# Editing a minibinder against a cupin type-2 domain-containing protein

Target sequence: MSKISLQAVKEFQTERFTKRILFQQNGGVTFALHFLPGQQLPVHKHPGSDVLVLIIDGEGTIILDGVEQKVQQEDVICCSGEDTFAFHNTGNREARLFVVLNKVPDESYARDI

Starting binder sequence, 81 residues: GMTVEEFLEESKEKFYDYIDKNYEKPSKLTINEVENLFFTFLSKEGEKRGKPDIGFWIMLLFPELFDKVVKEIYEELKKRR

Predicted complex (target, then binder):
């Protein structure tokens, strides 16, 4: 049993967004993402997983299967990992996202490509 | 298959060709733009091997290696005209 404070892992960098793994167990991963204005997470998929995103604070734009939607603090997004997903901090303040992927490949997935 | 290091090195070399064909001023790309373009490129390369999400997993599981390769690409592209 463990606890991690989202404030304790909060970190922004001018060069690029940051990512911090919170929990990795039972086939899933939970992580936090931190974006300064203008930073983005490029389009990608997570085949085989569900994707849950909470906007911790800030705002921005998600692109879900090519469709743009504005999002703001306390919005929750749930989608299939078969859909493409991207996020842009299109606002003028820091944005933080909390993400759960409930079914991820194990560590060996990236060891034999 | 390939190790992550081999995959990144091969992908980096192909990425230079892609950038040179599609961008007039590669030296003007910021490191953030390079990272985003390379991340997307890795997804396409991974798709050929049945792993379309491999770029994300490399970034998450091997962040220091990913960052090193992105920086190498950025510095190399700055030598372009």
């Amino acid at each position: 049993m463990s606890k991690i404070s989202l404030q304790a892992v909060k970190e922004f960098q001018t060069e690029r967004f940051t990512k911090r793994i919170l929990f990795q167990q039972n086939g899933g991963v939970t992580f936090a993402l931190h974006f300064l204005p203008g930073q983005q997470l490029p389009v990608h998929k997570h085949p085989g997983s569900d994707v849950l995103v909470l906007i911790i604070d800030g705002e921005g734009t998600i692109i879900l299967d090519g469709v743009e939607q504005k999002v703001q603090q306390e919005d929750v997004i749930c989608c299939s990992g078969e859909d493409t997903f991207a996020f842009h901090n299109t606002g003028n303040r820091e944005a933080r996202l909390f993400v759960v992927l409930n079914k991820v490949p194990d560590e060996s997935y990236a060891r034999d490509i | 298959g390939m190790t992550v290091e081999e995959f990144l090195e091969e992908s980096k070399e192909k990425f230079y060709d892609y950038i040179d064909k599609n961008y007039e001023k590669p030296s003007k790309l910021t490191i953030n733009e390079v990272e985003n373009l390379f991340f997307t490129f890795l997804s396409k390369e991974g798709e050929k091997r049945g792993k379309p999400d491999i770029g994300f997993w490399i970034m998450l599981l091997f962040p220091e290696l990913f960052d090193k390769v992105v920086k190498e690409i950025y510095e190399e592209l700055k030598k372009r005209r």

The target is a cupin type-2 domain-containing protein, or possibly one domain of it. The site includes hydrophobic strand residues (Ile21, Val29, Phe31, Leu101), a charged patch (Glu15, Arg16, Lys19), a loop from Pro42 to Pro47, and a partly helical tail ending at Ile113.

All structures and binding effects described here come from computation, and none has been measured in a laboratory. Each variant is made by editing the baseline, meaning the best binder so far.

## V4K+I58L

Problem: What happens when binder Val4 in helix 1 becomes lysine and Ile58 in helix 3 becomes leucine?

Solution: Predicted binding is improved, and both edits enter the baseline. The starting design cannot be placed reliably on the target, whereas this variant can, with Lys4 and Leu58 each grazing target Ala110 and Ile113. Such light contacts do little to explain the gain, and neither edit can be credited alone.

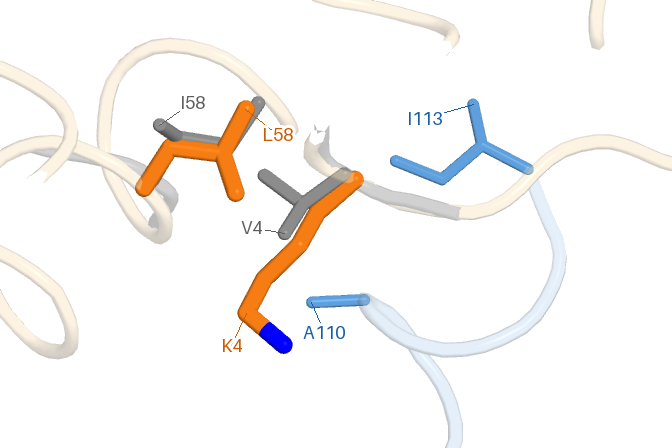
V4K+I58L beside target Ala110 and Ile113, with old side chains gray, new ones orange and target residues blue. Dashes in these pictures mark polar contacts in a single prediction; a bond that most other predictions lack is treated as absent in the text.

## M2Y

Problem: How does tyrosine fare in place of Met2, in the binder's opening loop?

Solution: The edit is predicted to be deleterious and is dropped. Met2 makes a backbone-to-backbone hydrogen bond with target Ile113, but with Tyr2 the binder has no dependable placement. Tyrosine offers the same backbone groups, so its rigid ring may be the difficulty.

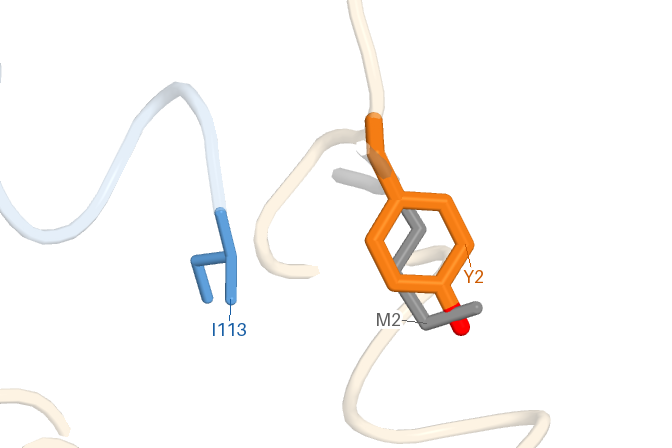
M2Y beside target Ile113.

## K4Y

Problem: What if binder Lys4 in helix 1 becomes tyrosine?

Solution: Predicted binding is reduced, so Lys4 stays. Although lysine only brushes target Ala110 and Ile113, replacing it leaves the binding mode uncertain. A flexible, positive side chain may suit the target's C-terminal end better than an aromatic ring does.

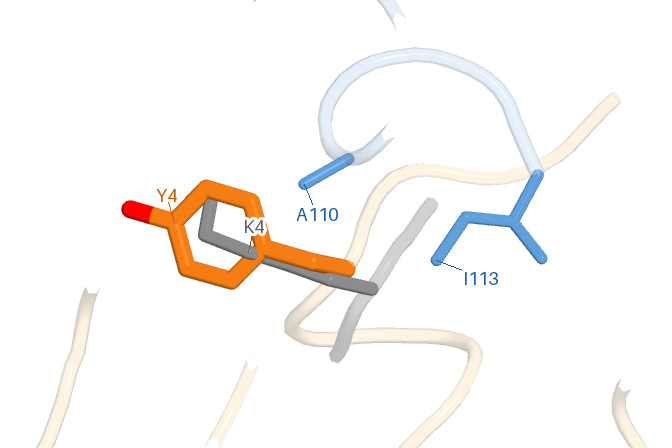
K4Y with target Ala110 and Ile113.

## L61Y

Problem: What follows from replacing binder Leu61, in helix 3, with tyrosine?

Solution: This edit is expected to enhance affinity and joins the baseline. Leucine scarcely reaches target Ile21 and Gln24. Tyrosine rests against both, extends to target Asp106 and Glu107, and hydrogen bonds to the backbone of Pro105. A ring tipped with a hydroxyl plausibly suits this partly polar surface.

Elsewhere, binder Lys4 gains packing and a backbone hydrogen bond with target Arg111, and binder Leu58 settles against target Ala110. Binder Gly1 gives up a hydrogen bond to target Asp112.

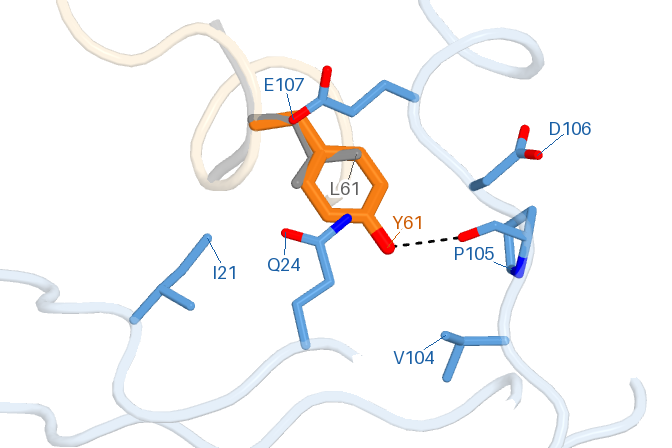
L61Y among target Ile21, Gln24, Val104, Pro105, Asp106 and Glu107.

## K4E+I54M

Problem: How does the binder respond to glutamate at position 4 in helix 1 and methionine at position 54 in helix 3?

Solution: Predicted binding is greatly reduced, and neither edit is kept. In the baseline, Lys4 engages target Arg111 while Ile54 lies against target Tyr109, Ala110 and Ile113. The variant has no reliable bound arrangement. Charge reversal, altered hydrophobic shape or both could unsettle the hold on the tail.

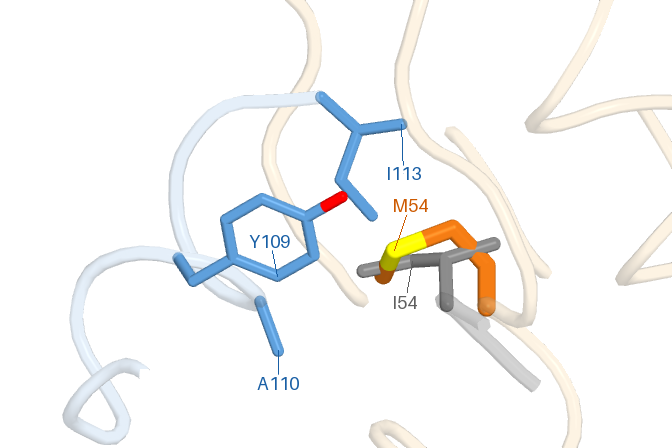
I54M with target Tyr109, Ala110 and Ile113.

## I31E+E35K

Problem: What happens when Ile31 becomes glutamate and Glu35 becomes lysine, both in binder helix 2?

Solution: The pair is predicted to be strongly deleterious and is discarded. Ile31 normally rests on target Glu15, and Glu35 forms salt bridges with target Arg16 and Lys19. Neither replacement holds a lasting contact, probably because each brings like charges together. The binder also shifts, so its Asn36 and Phe39 lose their packing against target Pro42, and Phe39 leaves target His44.

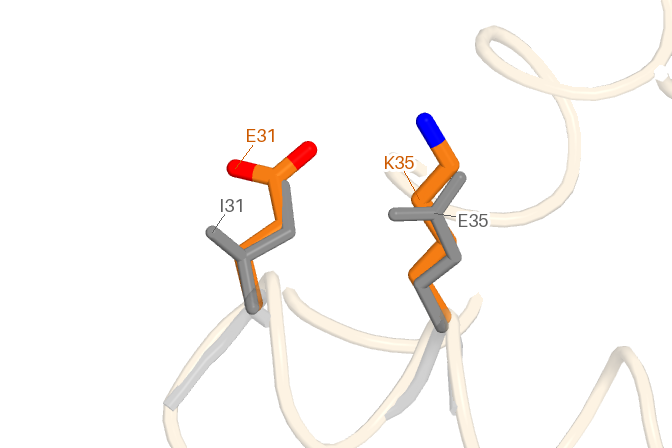
I31E+E35K, with the old binder laid onto the new pose and no target residue near enough to draw.

## D53P

Problem: What does proline do in place of Asp53, in the binder loop before helix 3?

Solution: It is expected to reduce affinity, so Asp53 remains. Aspartate sits against target Pro47 and Tyr109 and hydrogen bonds to the latter, whereas proline only skims target Lys45 and His46. Binder Lys4 also loses its packing on target Arg111. New contacts, including a bond from the backbone of binder Pro52 to target Tyr109, apparently fail to compensate.

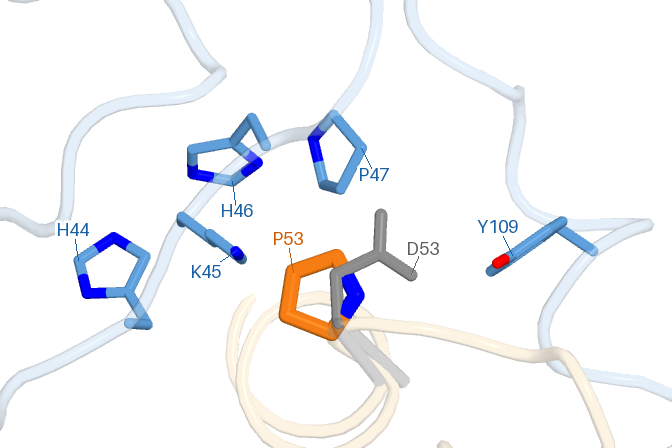
D53P with target His44, Lys45, His46, Pro47 and Tyr109.

## I31R

Problem: How does arginine compare with Ile31 in binder helix 2?

Solution: The variant is far inferior by the score and is set aside. Isoleucine leans on target Glu15, but with arginine the complex cannot be modelled with confidence. Arginine might seem a natural partner for glutamate, yet a nearby opposite charge does not guarantee a salt bridge. Compact nonpolar packing may matter more here.

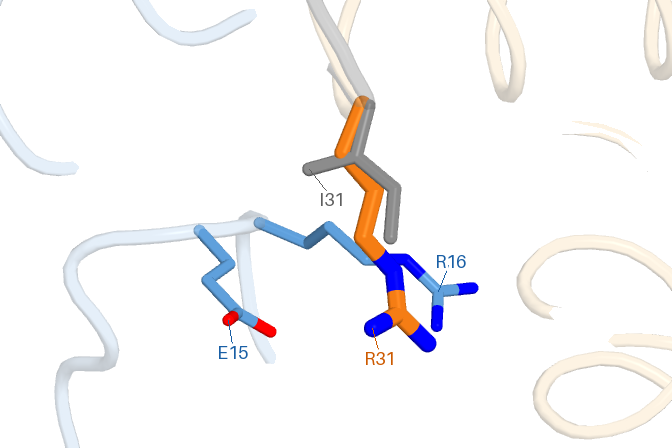
I31R laid onto the earlier design's pose, with target Glu15 and Arg16.

## K4R+E35D

Problem: What comes of two charge-preserving binder edits, Lys4 to arginine in helix 1 and Glu35 to aspartate in helix 2?

Solution: Predicted binding is sharply reduced, and the baseline stands. Arg4 bonds to the backbone of target Ala110 in place of lysine's contacts with Arg111. The shorter Asp35 keeps a salt bridge to target Arg16 but loses the one to Lys19. Binder Gly1 regains its bond to target Asp112. Length and shape seem to matter beyond charge, though either edit could be responsible.

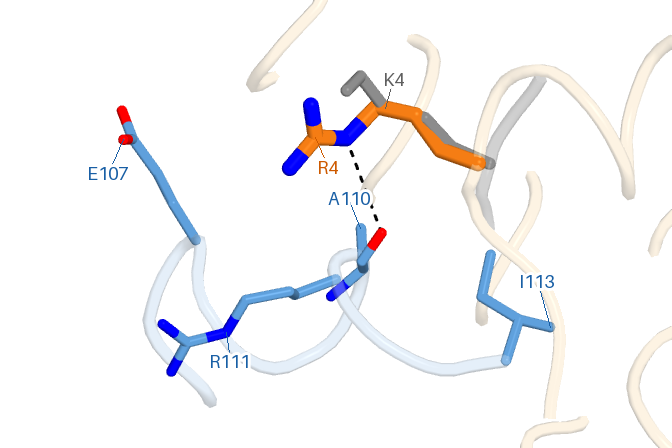
K4R with target Glu107, Ala110, Arg111 and Ile113.

## M59Y

Problem: What if binder Met59 in helix 3 becomes tyrosine?

Solution: The edit is predicted to be deleterious and is not retained. Methionine lies against target Phe17 and Lys19, while tyrosine meets target Ile21 instead. Binder Tyr61 loses that same partner, and binder Phe39 and Phe56 lose target His44, although binder Asp53 gains target His46. The ring appears to disturb its neighbours' packing.

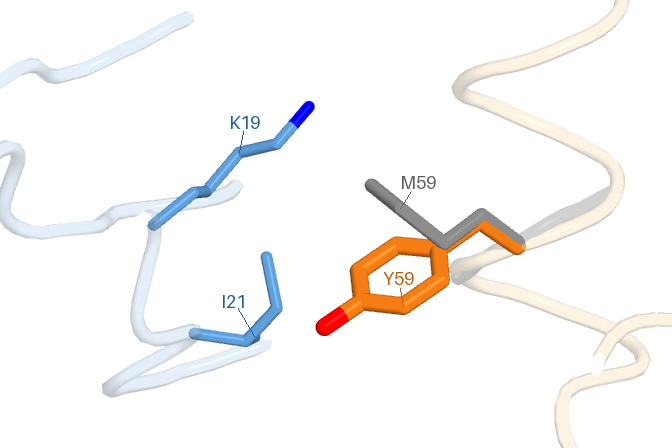
M59Y with target Lys19 and Ile21, the old binder laid onto the new pose.

## W57G

Problem: What is the effect of exchanging binder Trp57, in helix 3, for glycine?

Solution: This is expected to reduce affinity severely, so Trp57 stays. Tryptophan spans target Val29, Leu101, Val104, Pro105 and Tyr109, and without it no convincing complex emerges. Glycine probably leaves this hydrophobic patch unfilled and may also loosen the helix.

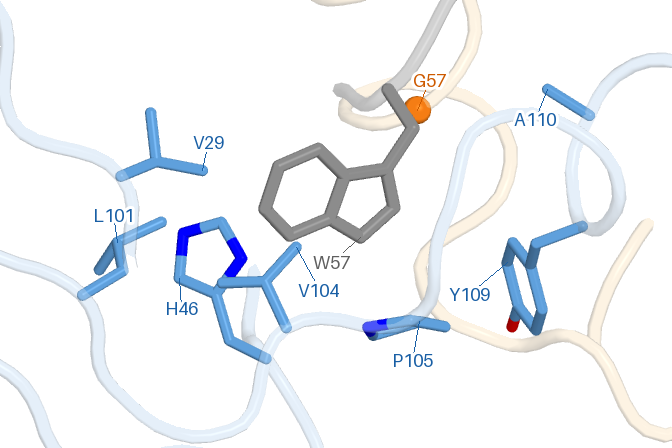
W57G among target Val29, His46, Leu101, Val104, Pro105, Tyr109 and Ala110.

## N32Q

Problem: What happens when Asn32 in binder helix 2 is lengthened to glutamine?

Solution: Predicted binding is essentially unchanged, and the baseline keeps Asn32. Asparagine lightly touches target Glu15, Gly38 and Gln39. Glutamine reaches far enough to bond to the Gly38 backbone and rest on Gln39. These contacts bring no clear benefit, perhaps because they replace similar interactions with water.

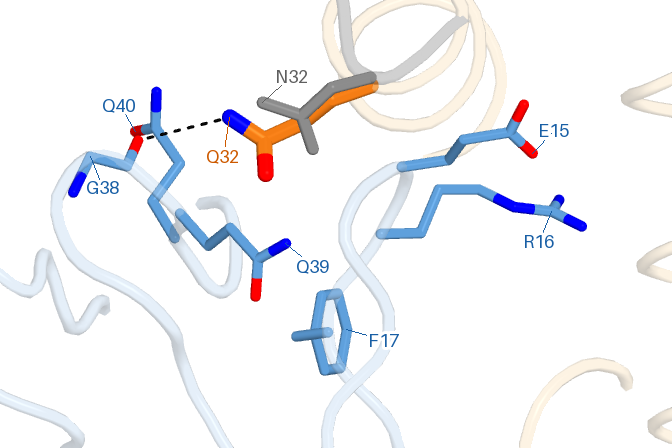
N32Q with target Glu15, Arg16, Phe17, Gly38, Gln39 and Gln40.

## K71D

Problem: How does reversing the charge of binder Lys71, in helix 4, to aspartate turn out?

Solution: The edit is predicted to be beneficial and is carried forward. Lysine has no persistent partner on the target, whereas aspartate forms a salt bridge with target Arg16. Binder Glu35 stops packing against that arginine but still pairs with target Lys19. Giving each basic residue its own acidic partner may explain the gain.

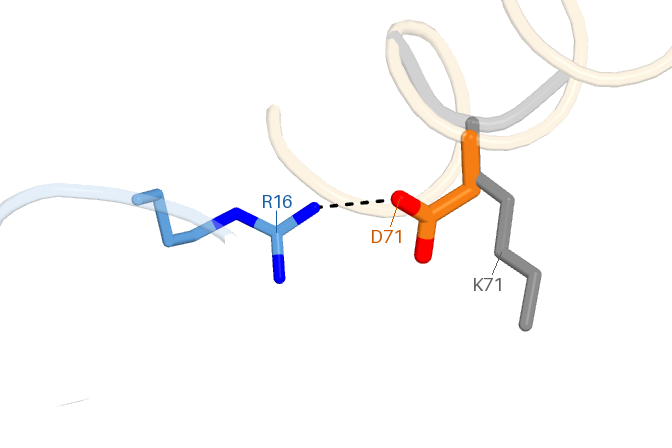
K71D beside target Arg16.

## M2H

Problem: What does histidine do in place of Met2 in the binder's opening loop?

Solution: Predicted binding is reduced, and Met2 is retained. Both residues make the same backbone hydrogen bond with target Ile113, so the contacts do not explain the difference.

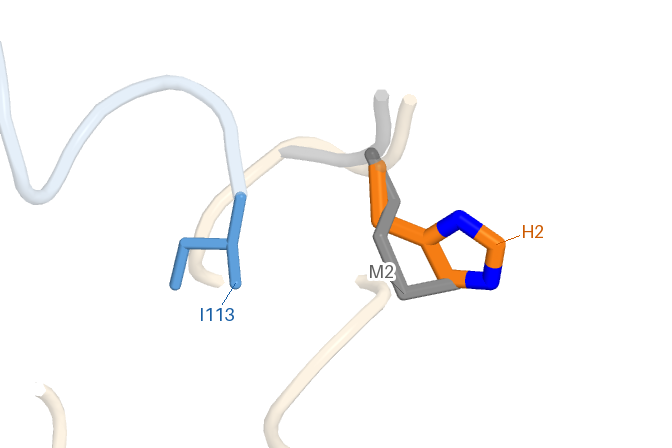
M2H beside target Ile113.

## T3I+F7I

Problem: What if isoleucine replaces both Thr3 in the binder's opening loop and Phe7 in helix 1?

Solution: By the score, this variant is far inferior, and both edits are dropped. Position 3 remains marginal, brushing target Arg111 but no longer Asp112, and position 7 still meets target Ile113. However, binder Lys4 loses packing on target Arg111, while binder Arg49 and Leu58 each lose an interaction with target Ile113. A looser grip on the tail may outweigh new packing between binder Tyr61 and target Pro105.

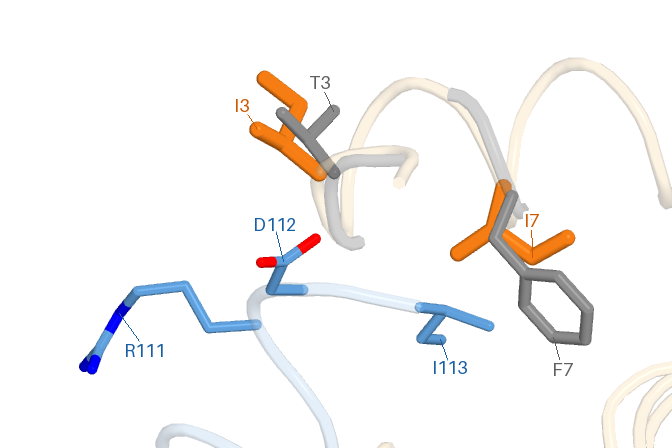
T3I+F7I with target Arg111, Asp112 and Ile113.

## K4I+K51L

Problem: How does the binder fare with isoleucine for Lys4 in helix 1 and leucine for Lys51 in the loop before helix 3?

Solution: The pair is expected to reduce affinity greatly, so both lysines stay. Ile4 packs against target Ala110 and Arg111, and Leu51 against target Tyr109 and Ile113. Gone are the hydrogen bonds from Lys4 to the target backbone at Arg111, from Lys51 at Tyr109 and Asp112, and from binder Arg49 at Ile113. Binder Asp53 also trades target Pro47 for Lys45. Nonpolar contact seems a poor substitute for those bonds.

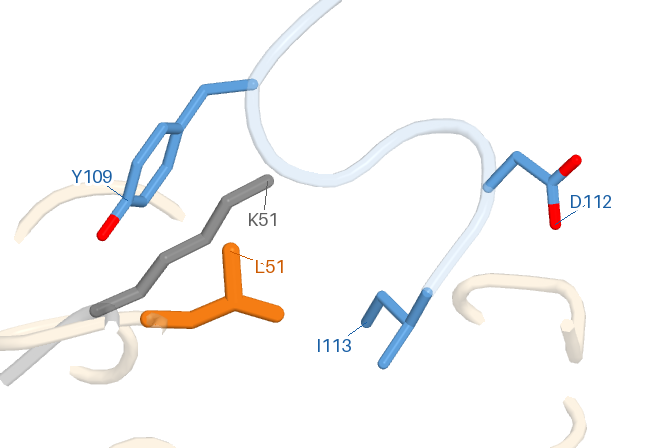
K51L with target Tyr109, Asp112 and Ile113.

## D53F+I54M

Problem: What results when binder loop residue Asp53 becomes phenylalanine and Ile54 in helix 3 becomes methionine?

Solution: Predicted binding is markedly reduced, leaving the baseline as it is. Phe53 lies along target His44, Lys45 and Pro47 but lacks aspartate's hydrogen bond to Tyr109. Met54 keeps isoleucine's partners. Among other shifts, binder Trp57 exchanges target Val29 and Leu101 for His46, and binder Leu58 loses target Ile113. Unseating the tryptophan is a plausible cause, though it cannot be assigned to one edit.

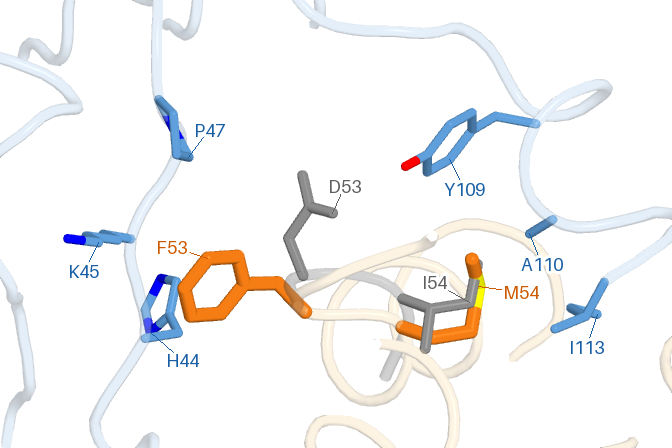
D53F+I54M with target His44, Lys45, Pro47, Tyr109, Ala110 and Ile113.

## K4F

Problem: What happens with phenylalanine in place of binder Lys4 in helix 1?

Solution: The edit is predicted to be strongly deleterious and is discarded. Phenylalanine rests on target Ala110, giving up lysine's packing and backbone bond with Arg111. Binder Leu58 loses both target Ala110 and Ile113, which suggests that the ring displaces a useful neighbour from the tail.

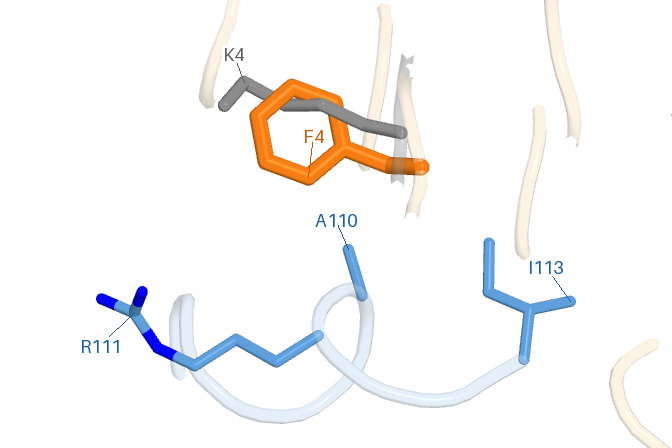
K4F with target Ala110, Arg111 and Ile113.

## E35S+D71Q

Problem: What if binder Glu35 in helix 2 becomes serine and Asp71 in helix 4 becomes glutamine?

Solution: Predicted binding is greatly reduced, so both acids remain. The salt bridges from Glu35 to target Lys19 and from Asp71 to target Arg16 disappear. Serine packs against that arginine, and glutamine finds no stable partner. Binder Leu60 gains contact with target Lys19, while binder Asn36 loses packing on target Gln40. Lost charge pairing is the likely cause, with each edit's share unknown.

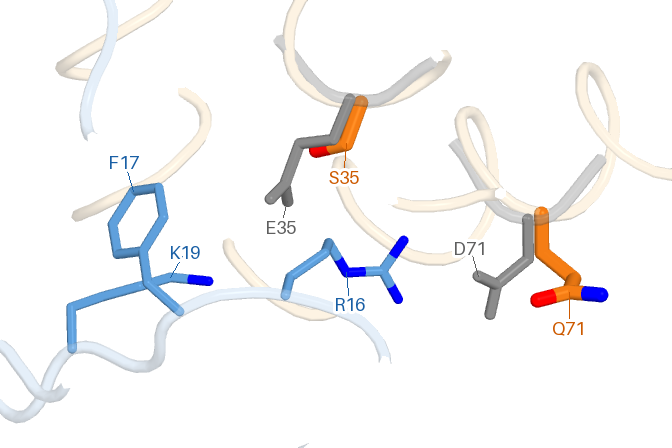
E35S+D71Q with target Arg16, Phe17 and Lys19.

## The design carrying V4K+I58L+L61Y+K71D

Best sequence overall: GMTKEEFLEESKEKFYDYIDKNYEKPSKLTINEVENLFFTFLSKEGEKRGKPDIGFWLMLYFPELFDKVVDEIYEELKKRR

This design is far superior to the start by the score, and its interface is predicted with confidence.

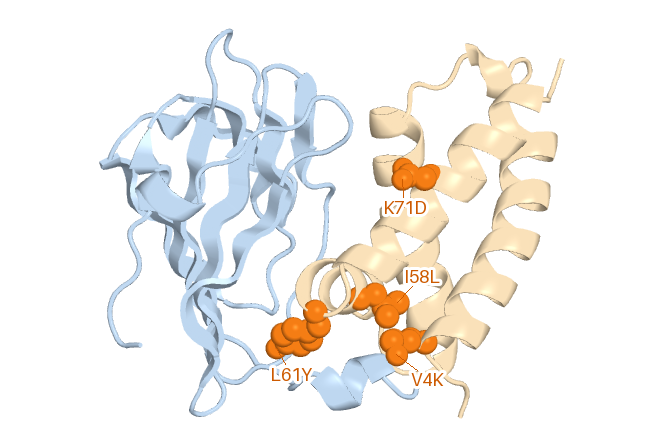
The whole final complex, with the target pale blue, the binder pale orange and side chains that differ from the start as orange spheres.

## What this target wants from a binder

The predictions favor a hydrophobic face on binder helix 3. Its Phe56, Trp57 and Leu60 cover the target's nonpolar strand residues, Ile54 and Leu58 meet the tail, and flexible Met59 fits against target Phe17 and Lys19. At binder position 61, tyrosine supplies both packing and a hydrogen bond.

Around that face, they favor polar residues that hold the target's tail: binder Lys4, Arg49 and Lys51 bond to its backbone, and Asp53 bonds to target Tyr109. Acids at binder positions 35, 67 and 71 complement target Lys19 and Arg16. Binder helix 2 adds Ile31 against target Glu15, and Asn36 and Phe39 around target Pro42.

The predictions disfavor removing the binder's Trp57 side chain, placing rings at positions 2 or 4, and introducing tyrosine at 59, proline at 53 or arginine at 31. Paired edits also caution against shortening, neutralizing or reversing the acids, and against trading hydrogen bonds to the tail for nonpolar packing. New contacts appear most useful when they leave the existing hold on the target intact.